# Shaping a minibinder for a sugar transporter subunit

The target is PTS sugar transporter subunit IIA from Faecalicoccus pleomorphus, part of a bacterial system that couples sugar uptake to phosphorylation.

Target sequence: MEERLSIFIFNHGRFGEELIKSAELITGKIDNIQAFSLLPGMSIEDFYETVKEPVQKKEGKKLILCDLFGGTPCNVAMMISLQQKIDIVCGVNLPMLIDVVLSRGSGKSLDEIVKGALETGQKSVSTPEKIQRG

Starting minibinder, 63 residues: MTEKEKRVKELKKRFSAVASRFEGQPGIKDEIKFMIKFLKDIAGDKVEKERFKSLIEMLEKYL

Predicted structure:
Amino acid sequence: MEERLSIFIFNHGRFGEELIKSAELITGKIDNIQAFSLLPGMSIEDFYETVKEPVQKKEGKKLILCDLFGGTPCNVAMMISLQQKIDIVCGVNLPMLIDVVLSRGSGKSLDEIVKGALETGQKSVSTPEKIQRG
Amino acid sequence: MTEKEKRVKELKKRFSAVASRFEGQPGIKDEIKFMIKFLKDIAGDKVEKERFKSLIEMLEKYL
Repeated sequence: MEERLSIFIFNHGRFGEELIKSAELITGKIDNIQAFSLLPGMSIEDFYETVKEPVQKKEGKKLILCDLFGGTPCNVAMMISLQQKIDIVCGVNLPMLIDVVLSRGSGKSLDEIVKGALETGQKSVSTPEKIQRG
Repeated sequence: MTEKEKRVKELKKRFSAVASRFEGQPGIKDEIKFMIKFLKDIAGDKVEKERFKSLIEMLEKYL
């Protein structure tokens, strides 16, 4: 049986948990997705120990969406990518997550999913004035 | 270039940017120390040790 792309969100606070809930209002229940939260007082080592086994035990293709480039969650994601074939996208927002979830079910390759995530996430940041200047 | 070599090259660029941006801030040295320990722990053979050498040396400049 073909396994779905595993989606992980590495983030500060409970941002990833709430982002998933928000996406589910639009997409319905999302399977094979998990958020990992850097909470007050956690070191980079603490965070690594929290995420290493859940990420490692998943088979198949994996994508980590991080909230902030340069933050501890992103640094841990980059460290894990040395041990496993995992792609990473930083700056996750709601449109990006929704795009990844929908693209995962459409037969796109991981490279295509990553490219779409970047494009969608970036294009979603706009103002009404930019849109109305046509 | 192998996929692992591409990832190490990218990581060197990214970690240099992180170390430079946060130099002097609380906790950054502890994170750098853990990153170095991690790289040494996962390097299994001579080829991997050599690949990580320049990344470790760059990180050590910020300690």

The target's site is largely helical. Its hydrophobic Ile44, Tyr48, Met78, Met79 and Leu82 lie alongside polar Thr72 and Asn75, and a loop contributes Phe69 and Gly70.

All structures and mutation effects here come from computational prediction, not measurement. Each variant mutates the working design, the best binder so far, and is compared with it.

## Helix 2 and its neighbours

Problem: What do p.Glu31Asp and p.Phe38Trp, both on binder helix 2, do together?

Solution: Predicted affinity is much higher, and this becomes the working design. The shorter Asp31 keeps the hydrogen bonds to target Thr72 and Asn75. Trp38 retains contact with target Tyr48, Met79 and Gln83, reaches Leu82 and adds a hydrogen bond to Tyr48. Its larger ring and NH donor plausibly suit this patch, though either mutation could supply the gain.

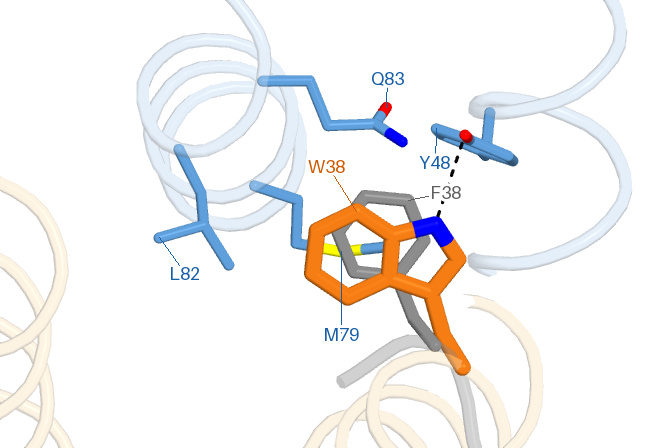
The p.Phe38Trp site, with the old side chain gray, the new one orange and target Tyr48, Met79, Leu82 and Gln83 blue. Here and below, any dashes link polar atoms that lie close in one sampled model; only those that persist from model to model count as bonds in the text.

Problem: How does p.Val8Ala, on helix 1, fare with p.Asp31Glu?

Solution: The variant is predicted to bind far more weakly. Ala8 loses valine's contact with target Leu82, while Glu31 keeps aspartate's partners. Lost packing or a poorer fit of the longer acid could be responsible.

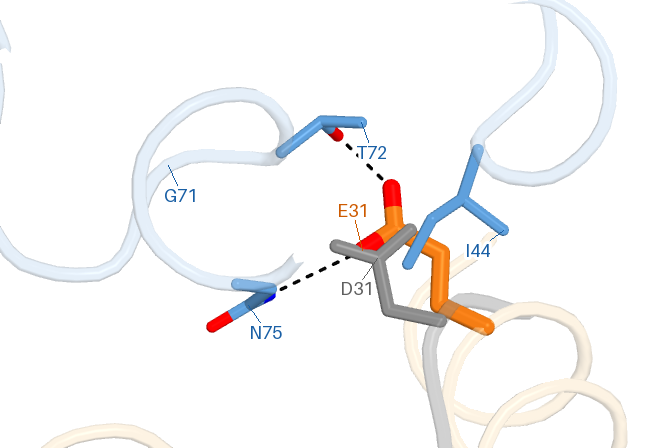
Binder p.Asp31Glu beside target Ile44, Thr72 and Asn75.

Problem: What follows from p.Val18Ala and p.Phe34Glu?

Solution: Binding is much less likely by the model, which cannot place the variant reliably. In the working design, Val18 meets target Phe69 and Gly70, and Phe34 covers target Ile44, Glu45, Tyr48 and Met79. An acid probably suits that greasy patch poorly, especially beside Glu45.

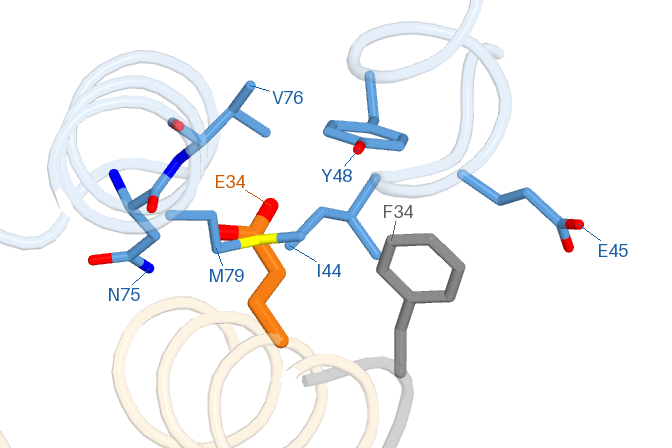
Binder p.Phe34Glu, laid onto the earlier pose, near target Ile44, Glu45, Tyr48 and Met79.

Problem: What about p.Phe22Tyr, p.Asp31Glu and p.Trp38Phe?

Solution: Predicted affinity is lower. Phe38 gives up the hydrogen bond to target Tyr48 and the contact with Leu82. On helix 1, Tyr22 keeps target Gly70 but loses Phe69. Either loss, or the longer Glu31, may contribute.

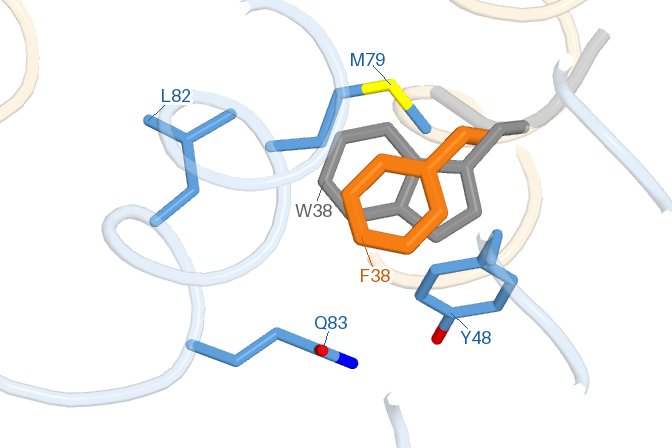
Binder p.Trp38Phe among target Tyr48, Met79, Leu82 and Gln83.

Problem: How does the binder respond to p.Val18Thr and p.Phe34Leu?

Solution: The pair is predicted to be very harmful, leaving no dependable pose. Threonine brings a hydroxyl to the position facing target Phe69. Leucine stays hydrophobic but may cover target Ile44 and Tyr48 less well than a flat ring.

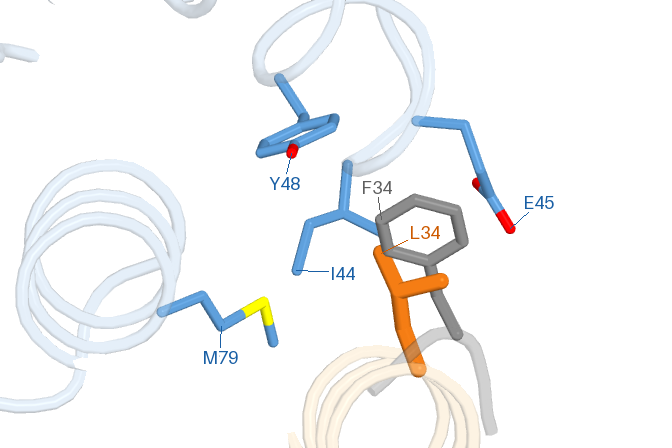
Binder p.Phe34Leu facing target Ile44, Glu45, Tyr48 and Met79.

Problem: What is the effect of p.Arg7Ser, p.Phe22Ile and p.Asp31Leu?

Solution: Modelled affinity falls sharply, and the binder's placement is uncertain. Leucine's side chain cannot replace Asp31's hydrogen bonds to target Thr72 and Asn75. Helix 1 also loses the arginine that reaches target Leu82, Gln84 and Lys85, and the ring beside target Phe69.

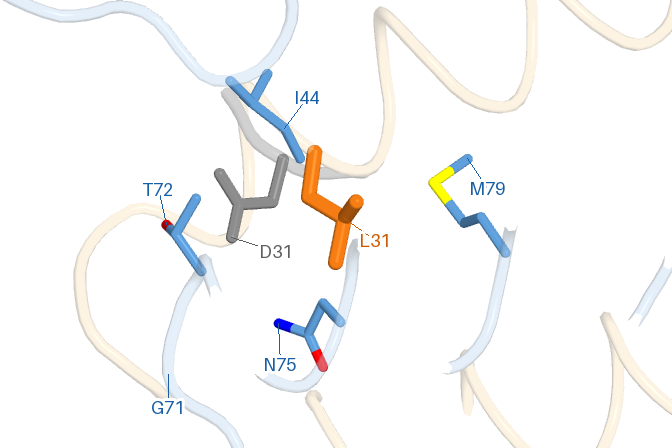
Binder p.Asp31Leu near target Ile44, Thr72 and Asn75.

Problem: Where do p.Lys4Arg, p.Ser16Ile, p.Asp31Glu and p.Trp38Phe lead?

Solution: This variant is predicted to bind more weakly. Arg4 gains a hydrogen bond to the backbone of target Leu82, Ile16 makes no lasting contact, and Glu31 keeps the same partners. Phe38 again lacks the bond to target Tyr48, a possible source of the decline.

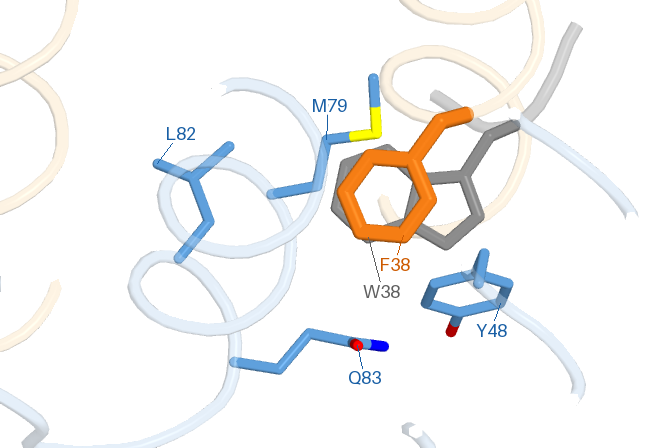
Binder p.Trp38Phe with target Tyr48, Met79, Leu82 and Gln83.

Problem: What happens with p.Leu11Gly, p.Phe15Tyr and p.Phe34Leu?

Solution: The model finds binding far less likely and offers no trustworthy pose. Glycine removes Leu11's packing against target Met78 and Leu82 and may loosen helix 1. Tyr15 adds a hydroxyl where phenylalanine meets target Asn75 and Met78, and position 34 again loses its ring.

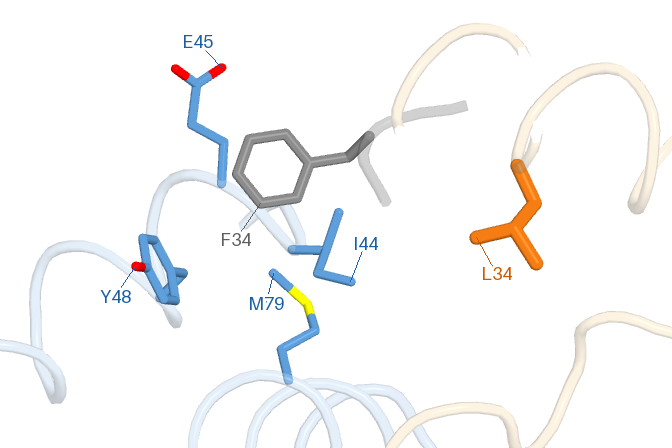
Binder p.Phe34Leu, overlaid on the earlier pose, with target Ile44, Glu45, Tyr48 and Met79.

Problem: How do p.Phe22Tyr, p.Asp31Asn, p.Leu39Tyr and p.Ile42Leu combine?

Solution: Predicted affinity is far lower, with no clear binding arrangement. Asn31 could still form hydrogen bonds but lacks aspartate's charge. Tyr39 adds bulk where leucine only grazes target Leu82. Without a pose, the cause stays open.

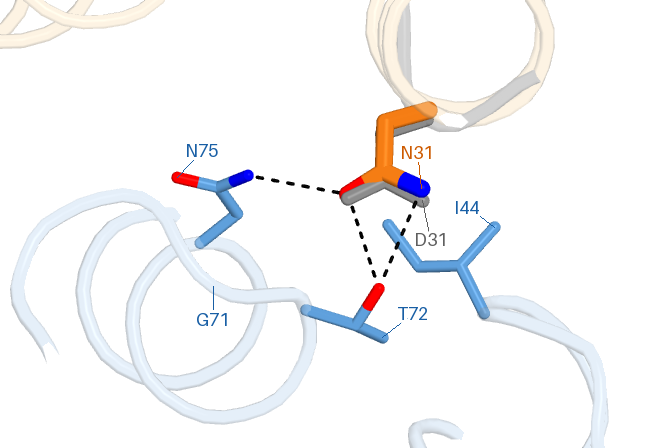
Binder p.Asp31Asn beside target Ile44, Thr72 and Asn75.

## Helix 1 and the rim of the interface

Problem: What comes of p.Arg14Lys, p.Ala17Val and p.Arg21Leu on helix 1?

Solution: The trio is predicted to be helpful and is carried forward. Lys14 preserves the contact with target Met78. Val17 rests against target Phe69, which alanine only skims, and Leu21 now brushes the same ring. Fuller hydrophobic cover of this loop is a plausible explanation.

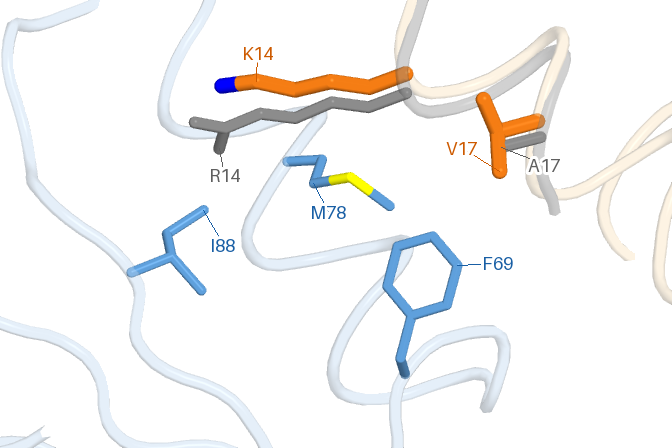
Binder p.Arg14Lys and p.Ala17Val with target Phe69, Met78 and Ile88.

Problem: What do p.Lys4Leu, p.Val8Ala and p.Phe15Leu do?

Solution: The variant is predicted to bind more tightly and becomes the working design. Leu4 gains packing against target Leu82 as Ala8 recedes, and binder Arg7 adds a hydrogen bond to that residue's backbone. Leu15 keeps target Met78 but loses Asn75 and Met79. Leu4 may compensate for the small Ala8, or the earlier drop with Ala8 may owe more to Glu31.

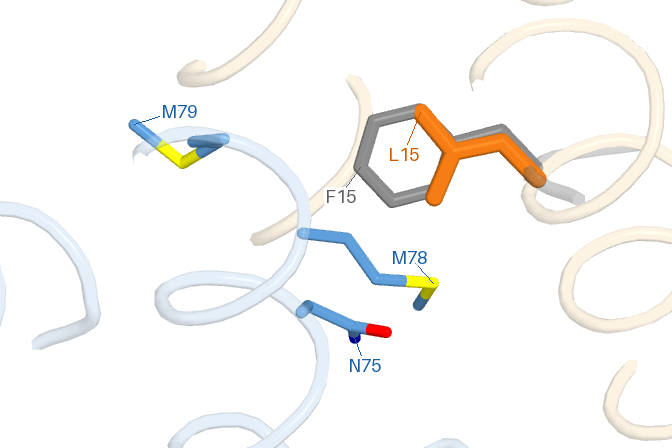
Binder p.Phe15Leu near target Asn75, Met78 and Met79.

Problem: What about p.Glu10Asp on helix 1, p.Gly44Lys in a loop, and p.Val47Glu and p.Leu55Ile on helix 3?

Solution: Predicted affinity is higher, and all four join the working design. None of these positions touches the target consistently before or after, so contacts do not explain the gain.

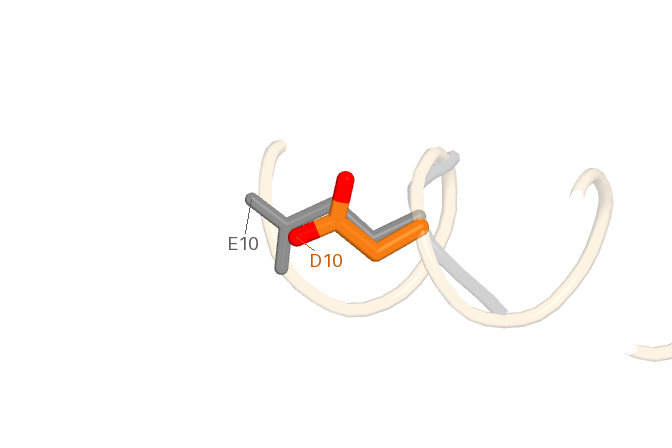
Binder p.Glu10Asp, with no target residue close enough to draw.

Problem: How do p.Leu4Met, p.Leu11Ile, p.Ile28Thr and p.Lys37Gln fare?

Solution: Together they are predicted to be very harmful. Met4 loses target Leu82, Ile11 loses target Met78 and Leu82, and binder Arg7 lets go of target Leu82 and Gln84. On helix 2, Thr28 drops a faint contact with target Asn75, while position 37 stays unengaged. Since positions 4 and 11 remain hydrophobic, side-chain shape may matter there.

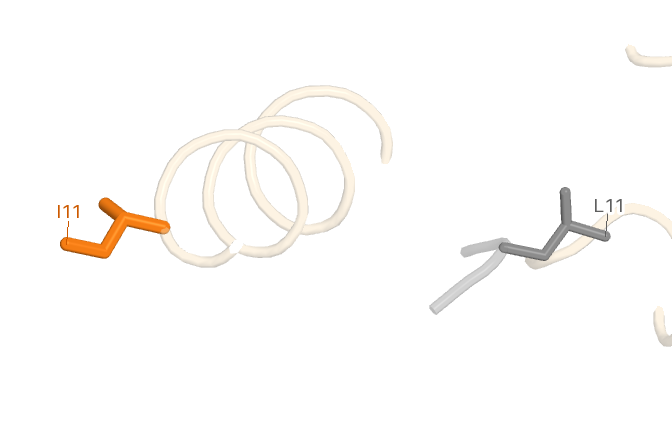
Binder p.Leu11Ile, with the old binder laid onto the new pose and no target residue near enough to draw.

## Across both contact helices

Problem: What results from p.Ala8Thr and p.Phe34Pro?

Solution: Binding becomes far less likely by the model, which finds no convincing pose. Proline removes the ring facing target Ile44 and Tyr48 and probably distorts helix 2, since it lacks a backbone NH. Thr8, at a position near target Leu82, may also contribute.

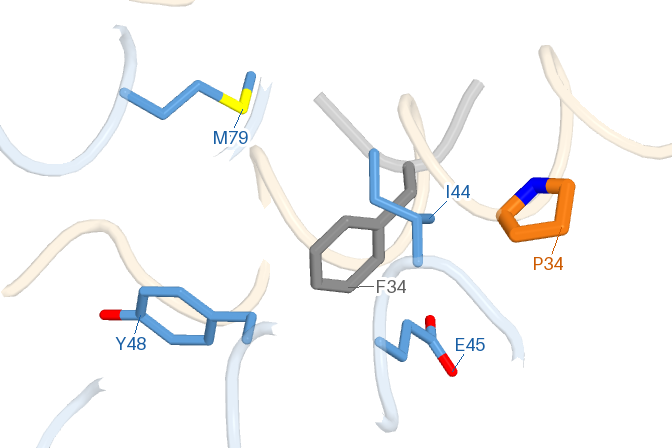
Binder p.Phe34Pro with target Ile44, Glu45, Tyr48 and Met79.

Problem: What is the effect of p.Arg7Gln, p.Phe22Tyr and p.Leu39Ile?

Solution: Predicted affinity drops steeply. Gln7 loses arginine's hydrogen bonds to the backbone of target Ser81 and Leu82, and binder positions 4 and 39 lose touch with Leu82. New contacts, from Tyr22 to the backbone of target Phe69 and from binder Ile42 to target Leu82, apparently cannot compensate. Arginine may suit the exposed carbonyls at the end of this target helix.

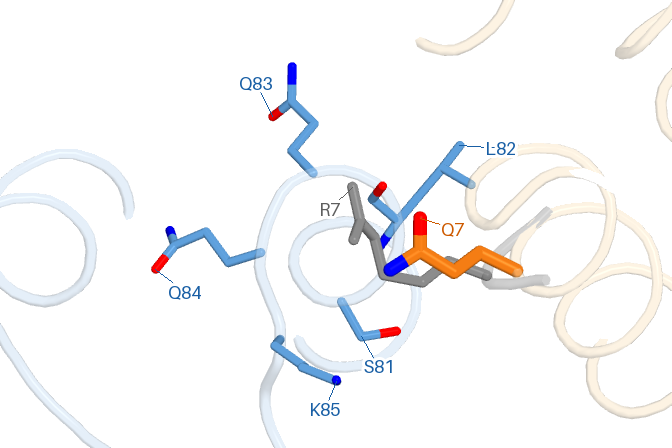
Binder p.Arg7Gln beside target Ser81, Leu82 and Gln84.

Problem: Where do p.Arg7Met, p.Lys14Ile, p.Phe34Asn and p.Phe52Met lead?

Solution: The variant is predicted to bind much more weakly and cannot be placed with confidence. Met7 lacks arginine's hydrogen-bond donors, and Asn34 offers a small polar group to a hydrophobic patch. The contacts of Lys14 with target Met78 and of helix 3's Phe52 with target Leu82 may suffer too.

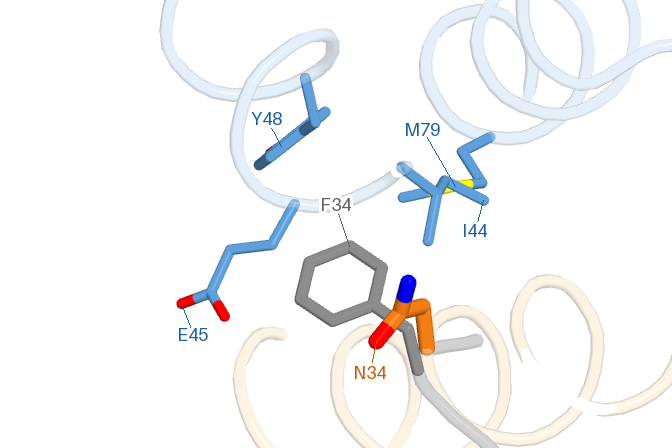
Binder p.Phe34Asn, laid onto the earlier pose, near target Ile44, Glu45, Tyr48 and Met79.

## The whole interface

The best design combines p.Glu31Asp and p.Phe38Trp; p.Arg14Lys, p.Ala17Val and p.Arg21Leu; p.Lys4Leu, p.Val8Ala and p.Phe15Leu; and p.Glu10Asp, p.Gly44Lys, p.Val47Glu and p.Leu55Ile. Its interface is confidently modelled, and its predicted affinity is far above that of the start.

Final sequence: MTELEKRAKDLKKKLSVVASLFEGQPGIKDDIKFMIKWLKDIAKDKEEKERFKSIIEMLEKYL

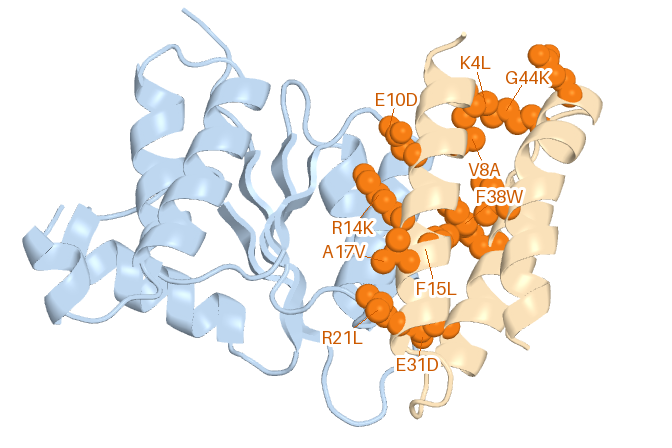
The final complex, with the target pale blue, the binder pale orange and side chains that differ from the start as orange spheres.

Because mutations always arrive in groups, each position's preference is an inference. On binder helix 2, the predictions favor a short acid, Asp31, for target Thr72 and Asn75; an aromatic Phe34 over target Ile44, Tyr48 and Met79; and Trp38 to pack broadly and hydrogen-bond to target Tyr48.

On helix 1, they favor leucines at 4 and 11 around target Leu82, Arg7 for the nearby target backbone, and Leu11, Lys14 and Leu15 against target Met78. Hydrophobic Val17, Val18 and Phe22 cover the target's Phe69 loop.

The predictions disfavor variants that replace Phe34 or Arg7, lengthen or neutralize Asp31, shrink Trp38, put alanine or threonine at 18, swap Phe22, or trade Leu11 for glycine or isoleucine.